The target is a nucleoside-diphosphate sugar epimerase, or possibly one domain of it.

Target sequence: MSQPNVPNITLQVSINRDDVINLLLASIAMEEISLAHIINAEGEKIQYAIETMPGPEATLDQLLDVNDSVQDMLAMVIKRELLLENKLKQAIDFITGSN

Its site is helical. One stretch, from Asp18 to Gln47, mixes greasy residues and small alanines with polar side chains. Another, from Val70 to Ile95, adds hydrophobic surface and the acidic Glu81 and Glu85. The binder is an 89-residue helical minibinder that meets this site with its first two helices.

Starting binder: DDDDDDDANNRFYIALIEQLLDALENLLHTIQRSPRGIRRLAIREFERISRLIRVIFSLAGDSDEVRRHRRRFRRLLRAYEAFIRRIRQ

The two are predicted to dock like this:
């Protein structure tokens, strides 16, 4: 029951406080950038719809459809905002509790 | 023994700051062009990202590159505040 040792690439992972902080900041930053992109894309979509609406007799239905899209996105954004606020608070608490 | 880690951390912070400042610039454009509902969302996100950037600046050193990004951030904030004041009138 004897095997020769095969040299392996051994990854010694050392996790310290700065690495934890940096991973947390990167995670939060990516989520904030993603949310910003969603908001910007929705703004462009709404602006395009307004600019291409047919004349002053655009139907109430067309206006209500645009409003519904905004309301749906608002609900999603608010939920994401609450989660991200908690993450940011946790990150700040972690950073200020370290020396 | 910590110099290489400090340099790597500063480059990491600068990269995050650059991406977040790009996001702020695009959000400011949306704030200025968009209807009230979208504008309110963009305003809240602008302010959240601004808080995050300040936290990252508190961790970054005080190099010339960091100071350049601080100046960009201040310019964006001034443009943002000027617009917010205008729409309150």

The structures and binding effects described here are plausible, but all are computed, not measured. Each mutant is made from the running best, initially the starting design. Edited residues always belong to the binder, and the partners they touch to the target.

We begin in helix 1 with Asn9→Asp and Leu20→Arg. Asn9 hydrogen-bonds to target Asn22, and Leu20 rests on Ala29 and Ile33. Were the binder to take on both, the predicted result would be a large loss of binding. No reliable pose emerges; a charge on that greasy patch may be costly.

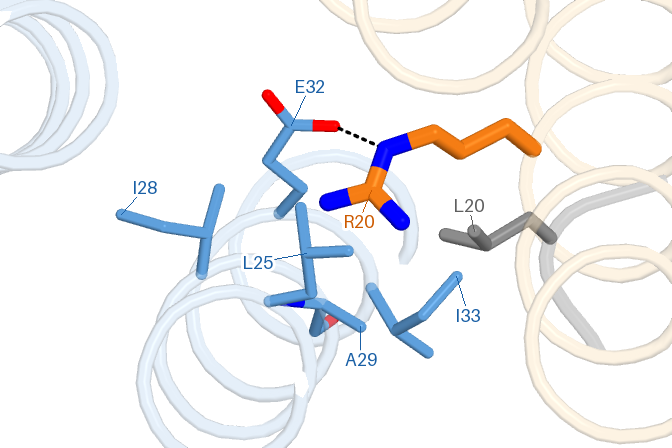
Leu20→Arg near target Ala29 and Ile33, with the old side chain gray, the new one orange and target residues blue. The close-ups each come from a single predicted structure, whose polar contacts are dashed; a bond that most other predictions lack is treated as absent in the text.

Next come Leu16→Arg and Leu52→Ala. Leu16 in helix 1 covers target Leu25 and Ala26, while Leu52 in helix 2 meets Ile28, Ala29 and Leu88. The pair is predicted to reduce affinity sharply. Its placement is uncertain, but adding charge and removing bulk could both spoil hydrophobic packing.

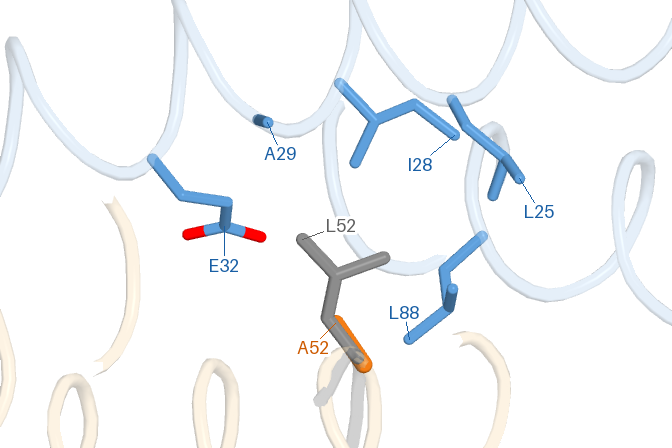
Leu52→Ala, laid onto the earlier design's pose, near target Ile28, Ala29 and Leu88.

Ala42→Leu and Glu45→Phe both sit in helix 2. Ala42 grazes target Ile39; Glu45 lies against Leu35, Ala36 and Ile39, close to the like-charged Glu32. This mutant is expected to stick far worse than the running best. It finds no convincing pose, perhaps because the larger side chains lack room.

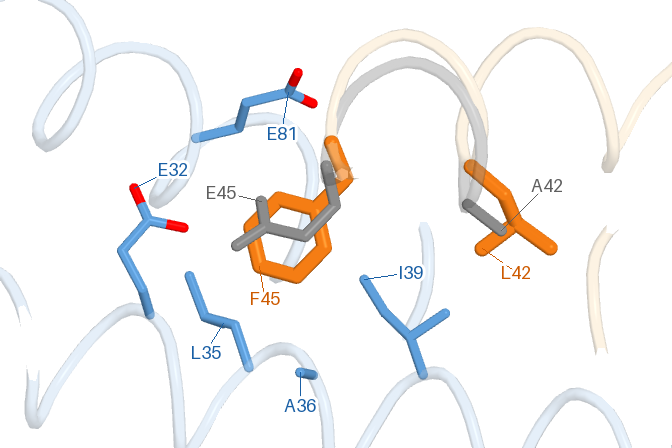
Glu45→Phe and Ala42→Leu beside target Leu35, Ala36 and Ile39.

Consider Leu27→Gln with Arg48→Tyr. Leu27 touches target Ala36, and Arg48 lies along Glu32 and Glu81, forming a salt bridge with Glu32. Making both edits would bring a large predicted loss of binding. Gln27 keeps Ala36 and hydrogen-bonds to Asn40, but Tyr48 shifts to Glu85 and binder Ile49 loses Glu32. Weakened contact around that glutamate may contribute.

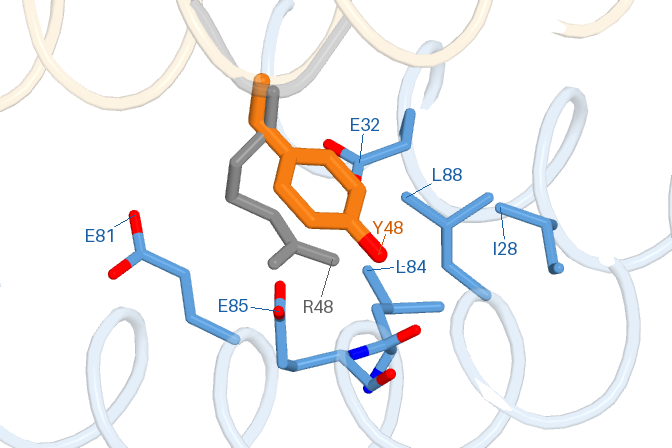
Arg48→Tyr among target Glu32, Glu81 and Glu85.

Another mutant combines Phe12→Met, Glu45→Leu, Leu52→Ile and Leu59→Pro. Phe12 covers target Asn22 and Ala26, Glu45 meets Ile39 and its neighbors, Leu52 meets Ile28, Ala29 and Leu88, and Leu59 touches Ile95. Computed affinity falls steeply, with no dependable pose. Proline, which disrupts helices, is one suspect among several.

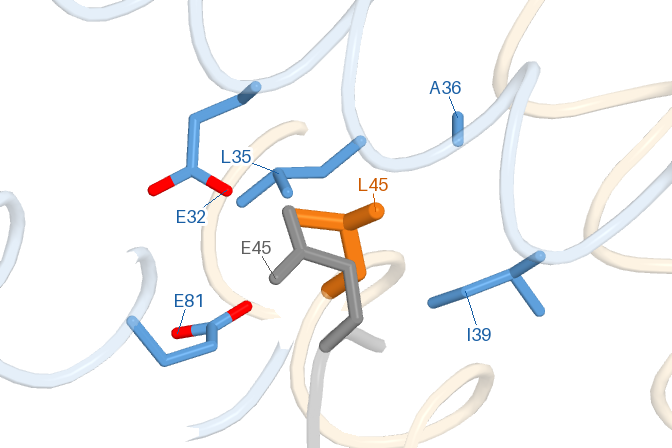
Glu45→Leu near target Glu32, Leu35, Ala36 and Ile39.

Leu16→Ala, Leu20→Ser, Leu41→Lys and Leu52→Ile replace leucines that together cover target Leu25 to Ile33, Leu88 and, through Leu41, Met73, Leu74 and Val77. This binder is predicted to hold on far less well than the running best. Its position is unresolved, and it has probably surrendered too much greasy surface.

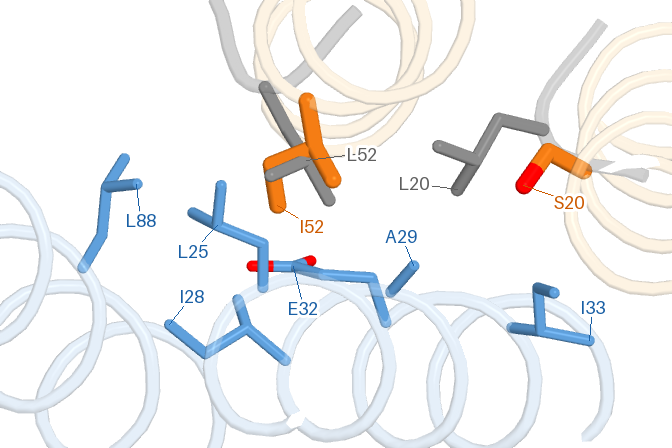
Leu52→Ile and Leu20→Ser around target Ile28, Ala29, Ile33 and Leu88.

Now take Tyr13→Phe, Glu45→Thr, Arg51→Ile and Leu52→Phe. Tyr13 hydrogen-bonds to target Asn22, Glu45 sits near Glu32, Arg51 pairs with Glu85, and Leu52 lies on Ile28, Ala29 and Leu88. The modelled result is a loss of binding. Phe52 adds Leu25, which binder Leu16 loses, and Thr45 retains only Ala36. Binder Gln19 gains Ile33, while Thr30 loses packing on Asn40. Phe13 cannot make the hydrogen bond and Ile51 has no steady partner, so lost polar contacts may be responsible.

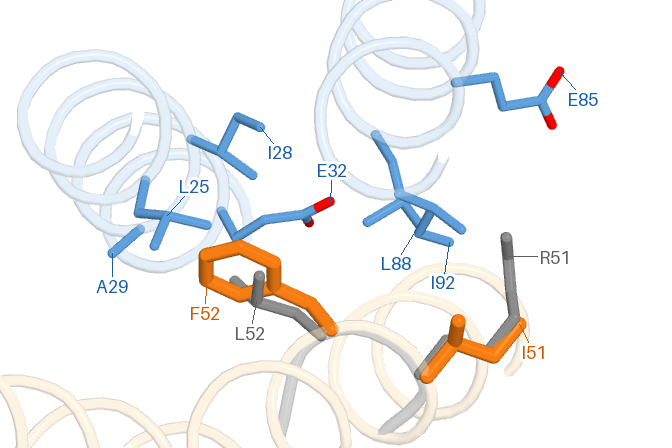
Leu52→Phe and Arg51→Ile near target Leu25, Ile28, Glu85 and Leu88.

Tyr13→Ile, Leu16→Ile, Ala42→Met and Arg48→Leu alter residues facing target Asn22, Leu25, Ile39 and Glu32, respectively. The combination is predicted to be strongly affinity-reducing. Without a trustworthy pose, contacts cannot tell us why.

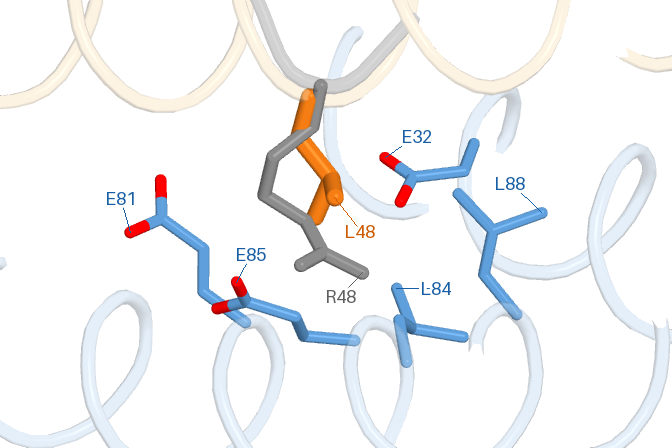
Arg48→Leu near target Glu32, Glu81 and Glu85.

The next mutant carries Leu16→Thr, Leu27→Gln, Ile38→Met and Arg48→Met. Leu16 covers target Leu25 and Ala26, Leu27 touches Ala36, Ile38 meets Glu42, Gly43 and Ile46, and Arg48 pairs with Glu32. It is expected to stick much worse than the running best. Met38 adds Ile39 and Gln27 bonds to Asn40, but Thr16 only skims Ala29, Met48 cannot form a salt bridge, and binder Ile49 again loses Glu32. The losses apparently outweigh the gains.

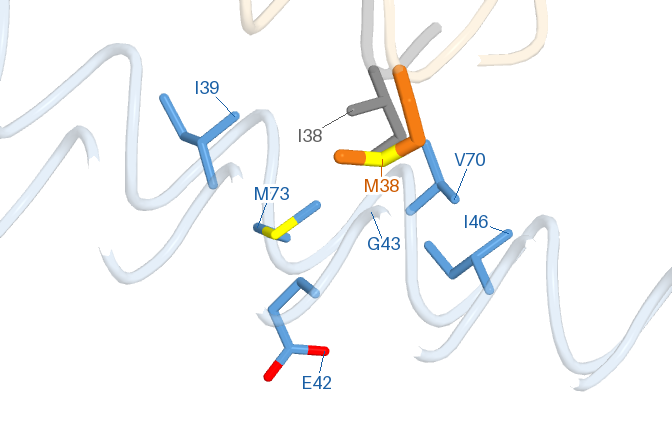
Ile38→Met against target Ile39, Glu42, Gly43 and Ile46.

Phe12→Ser and Ala23→Leu return us to helix 1, where Phe12 covers target Asn22 and Ala26, and Ala23 brushes Ile33 and Ala36. Were the binder to adopt them, predicted binding would drop greatly. No clear pose forms; serine may leave a gap, or leucine may crowd the target.

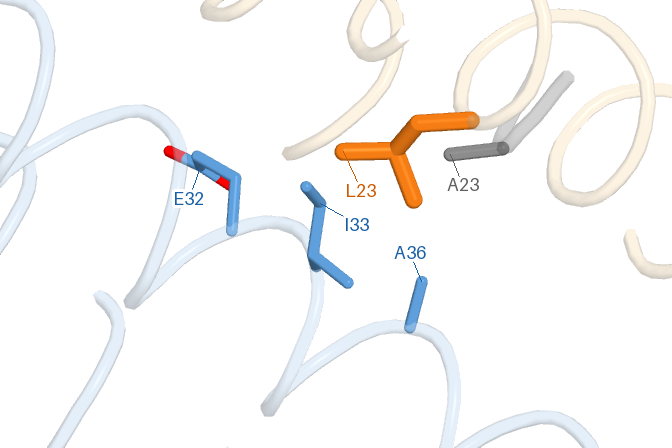
Ala23→Leu beside target Glu32, Ile33 and Ala36.

Thr30→Phe, Arg51→Asn, Leu52→Tyr and Leu59→Ile come together. Thr30 hydrogen-bonds to target Asn40, Arg51 pairs with Glu85, Leu52 meets Ile28, Ala29 and Leu88, and Leu59 touches Ile95. The set is computed to lower affinity. Tyr52 bonds to the Leu25 backbone, binder Arg33 gains a backbone bond to Gln47, and Ile59 keeps Ile95. However, Phe30 moves to Gly43 and Glu44, Asn51 has no steady partner, and binder Ile38, Arg44 and Ile56 lose some packing. Giving up the Asn40 and Glu85 pairings is a plausible cost.

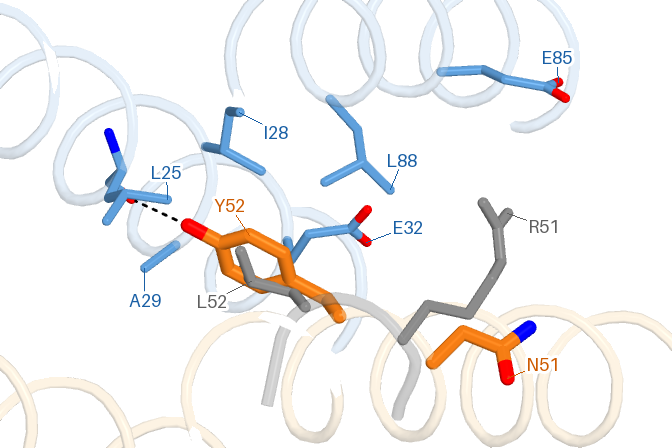
Leu52→Tyr and Arg51→Asn near target Leu25, Ile28, Glu85 and Leu88.

With Tyr13→Asn and Leu20→Trp, the edits fall on a partner of target Asn22 and on the leucine covering Ala29 and Ile33. This binder is predicted to stick far worse than the running best. Its pose is uncertain, and tryptophan may fit the patch poorly despite being hydrophobic.

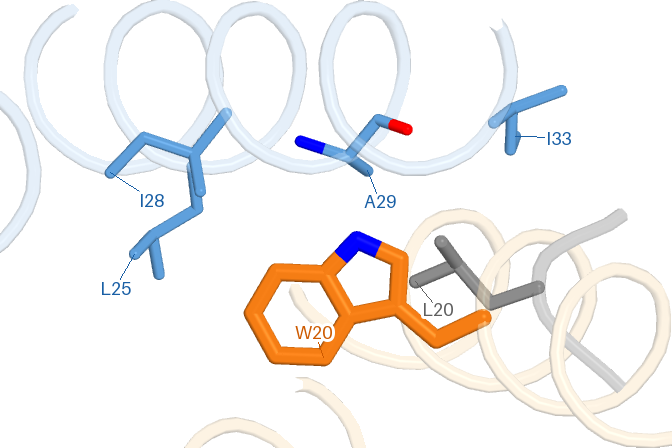
Leu20→Trp near target Leu25, Ile28, Ala29 and Ile33.

Leu20→Phe and Leu27→Lys change the residues over target Ala29, Ile33 and Ala36. Together they would cause a large predicted loss of binding, leaving no reliable pose. Again, position 20 may need leucine's shape, though the lysine could contribute.

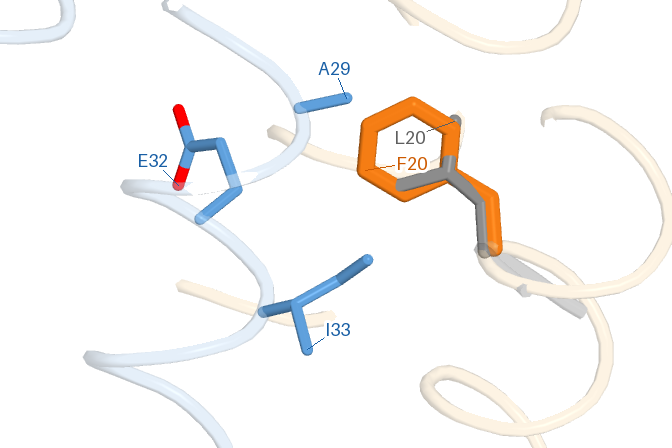
Leu20→Phe, laid onto the earlier design's pose, near target Ala29, Glu32 and Ile33.

Phe12→His, Leu20→Ile, Ala42→Asp and Glu45→Pro affect contacts with target Asn22 and Ala26, Ala29 and Ile33, and the surface around Ile39. The variant is predicted to cut affinity severely. It settles nowhere convincingly, and proline within helix 2 could be enough to explain that.

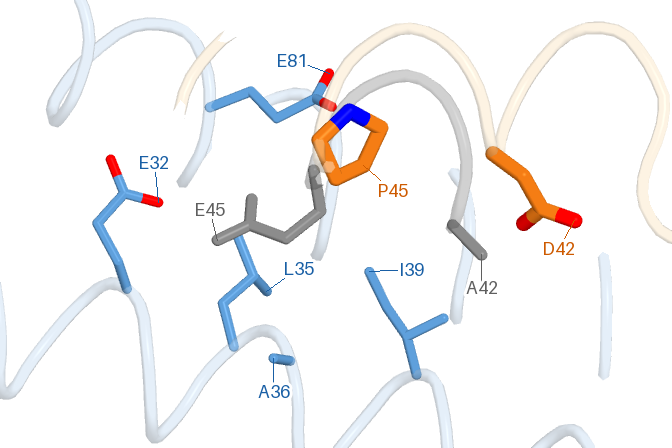
Glu45→Pro and Ala42→Asp, laid onto the earlier design's pose, near target Leu35, Ala36 and Ile39.

Next are Tyr13→Arg and Tyr80→Ala. Tyr13 lies against target Asn22 and hydrogen-bonds to it; Tyr80, in helix 3, has no steady partner. This mutant is expected to stick better than the running best, and both edits carry forward. Arg13 keeps the hydrogen bond and adds a salt bridge to Asp18, which binder Asn9 now also engages, although Arg44 loses packing on Glu81. The new charge pair is the likeliest reason, but neither edit is tested alone.

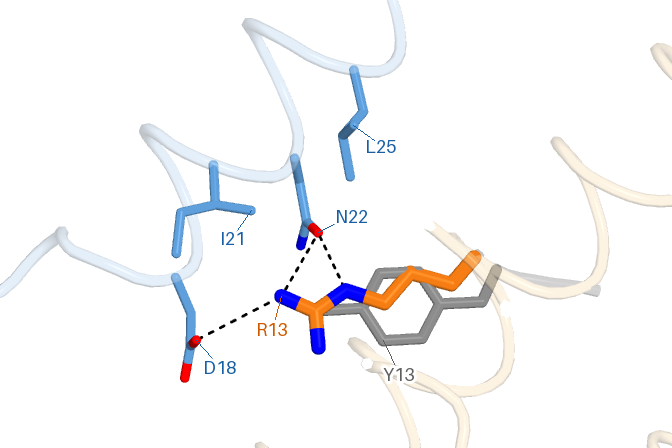
Tyr13→Arg near target Asp18 and Asn22.

On this background come Leu27→Asp and Arg48→Ile. Leu27 touches target Ala36, while Arg48 now bridges Glu32 and Glu85 and also contacts Glu81 and Leu84. The predicted result is essentially no change in binding, so neither is kept. Asp27 just grazes Ala36, and Ile48 lies along the glutamates without salt bridges. Binder Ile38 loses Val70, but Ala23 gains Ile33 and Asn26 gains Ala36 and Asn40, perhaps compensating. Arginine at 48 thus seems dispensable here.

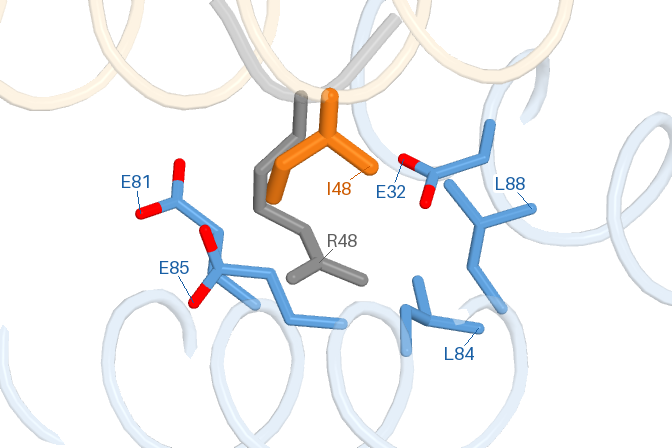
Arg48→Ile among target Glu32, Glu81 and Glu85.

Gln19→Leu and Asn26→Gly edit helix 1 residues that only brush target Ile33 and Asn40, respectively. The pair is computed to be about affinity-neutral and is not kept. Leu19 skims Met30 and Ile33, Gly26 stays marginal, and binder Ile38 loses Val70. These peripheral positions probably contribute little.

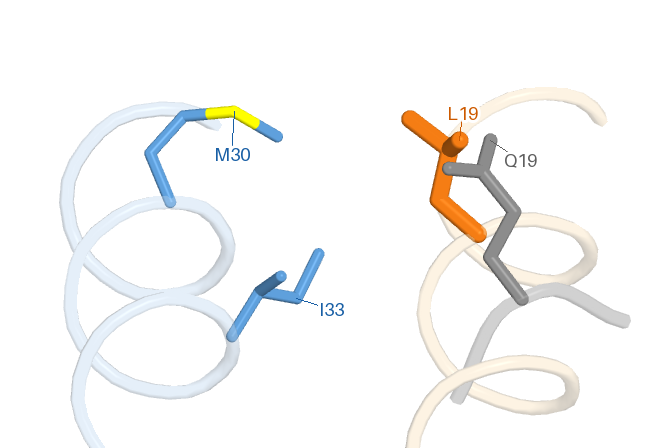
Gln19→Leu near target Met30 and Ile33.

Now consider Glu18→Thr, Leu41→Ala, Glu45→Thr and His69→Ala. Binder Glu18 and His69 lack steady partners, Leu41 touches target Leu74, and Glu45 lies on Leu35, Ala36 and Ile39, near both Glu32 and Glu81. This binder is predicted to stick better than the running best, and all the edits are kept. Ala41 meets Ile39, Thr45 meets Ala36, and Thr18 and Ala69 remain unengaged. Binder Arg44 regains packing on Glu81 and Leu52 on Leu88, while Ile38 and Arg48 shed some contact. Relief of charge repulsion may help, but Thr45 also appeared in a mutant predicted to bind worse, so it guarantees nothing.

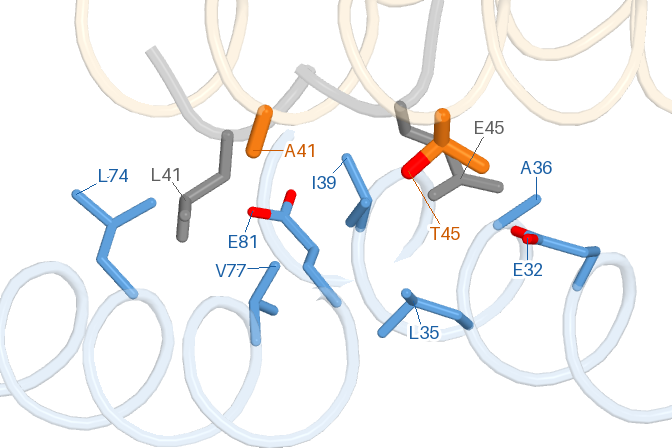
Glu45→Thr and Leu41→Ala near target Glu32, Ala36, Ile39, Leu74 and Glu81.

That mutant is the overall best, carrying Tyr13→Arg, Glu18→Thr, Leu41→Ala, Glu45→Thr, His69→Ala and Tyr80→Ala. It is predicted to bind far better than the start, with a confidently modelled interface.

Final binder: DDDDDDDANNRFRIALITQLLDALENLLHTIQRSPRGIRRAAIRTFERISRLIRVIFSLAGDSDEVRRARRRFRRLLRAAEAFIRRIRQ

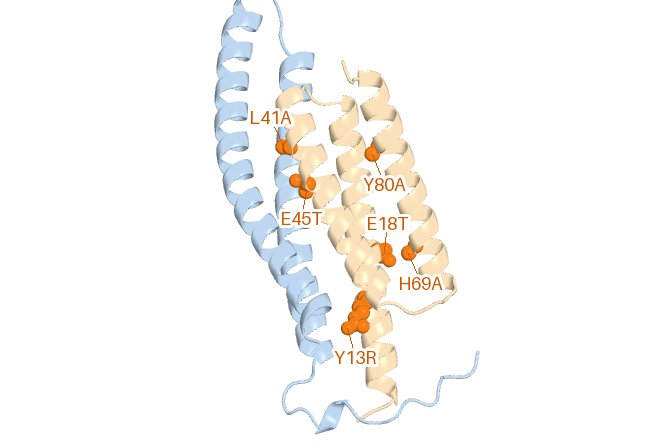
The whole final complex, with the target pale blue, the binder pale orange and side chains that differ from the start as orange spheres.

For this target, the predictions favor a hydrophobic core of binder Phe12, Leu16, Leu20 and Leu52 over target Leu25, Ala26, Ile28, Ala29, Ile33 and Leu88. Every mutant altering that core is predicted to bind worse, though always with other edits present. Greasy side chains at binder 38, 55, 56 and 59 extend the contact to target Ile46, Ile92, Leu25 and Ile95.

Around the core, they favor polar partners: binder Asn9 and Arg13 for target Asp18 and Asn22, Thr30 for Asn40, and arginines at 44, 48 and 51 for Glu81, Glu32 and Glu85, with 48 replaceable in at least one setting. Small, uncharged residues suit binder 41 and 45 in the best combination, while 19 and 26 appear tolerant. The predictions argue against charging, shrinking or reshaping the core, adding bulk at 23, 42 or 45, and putting proline in helix 2.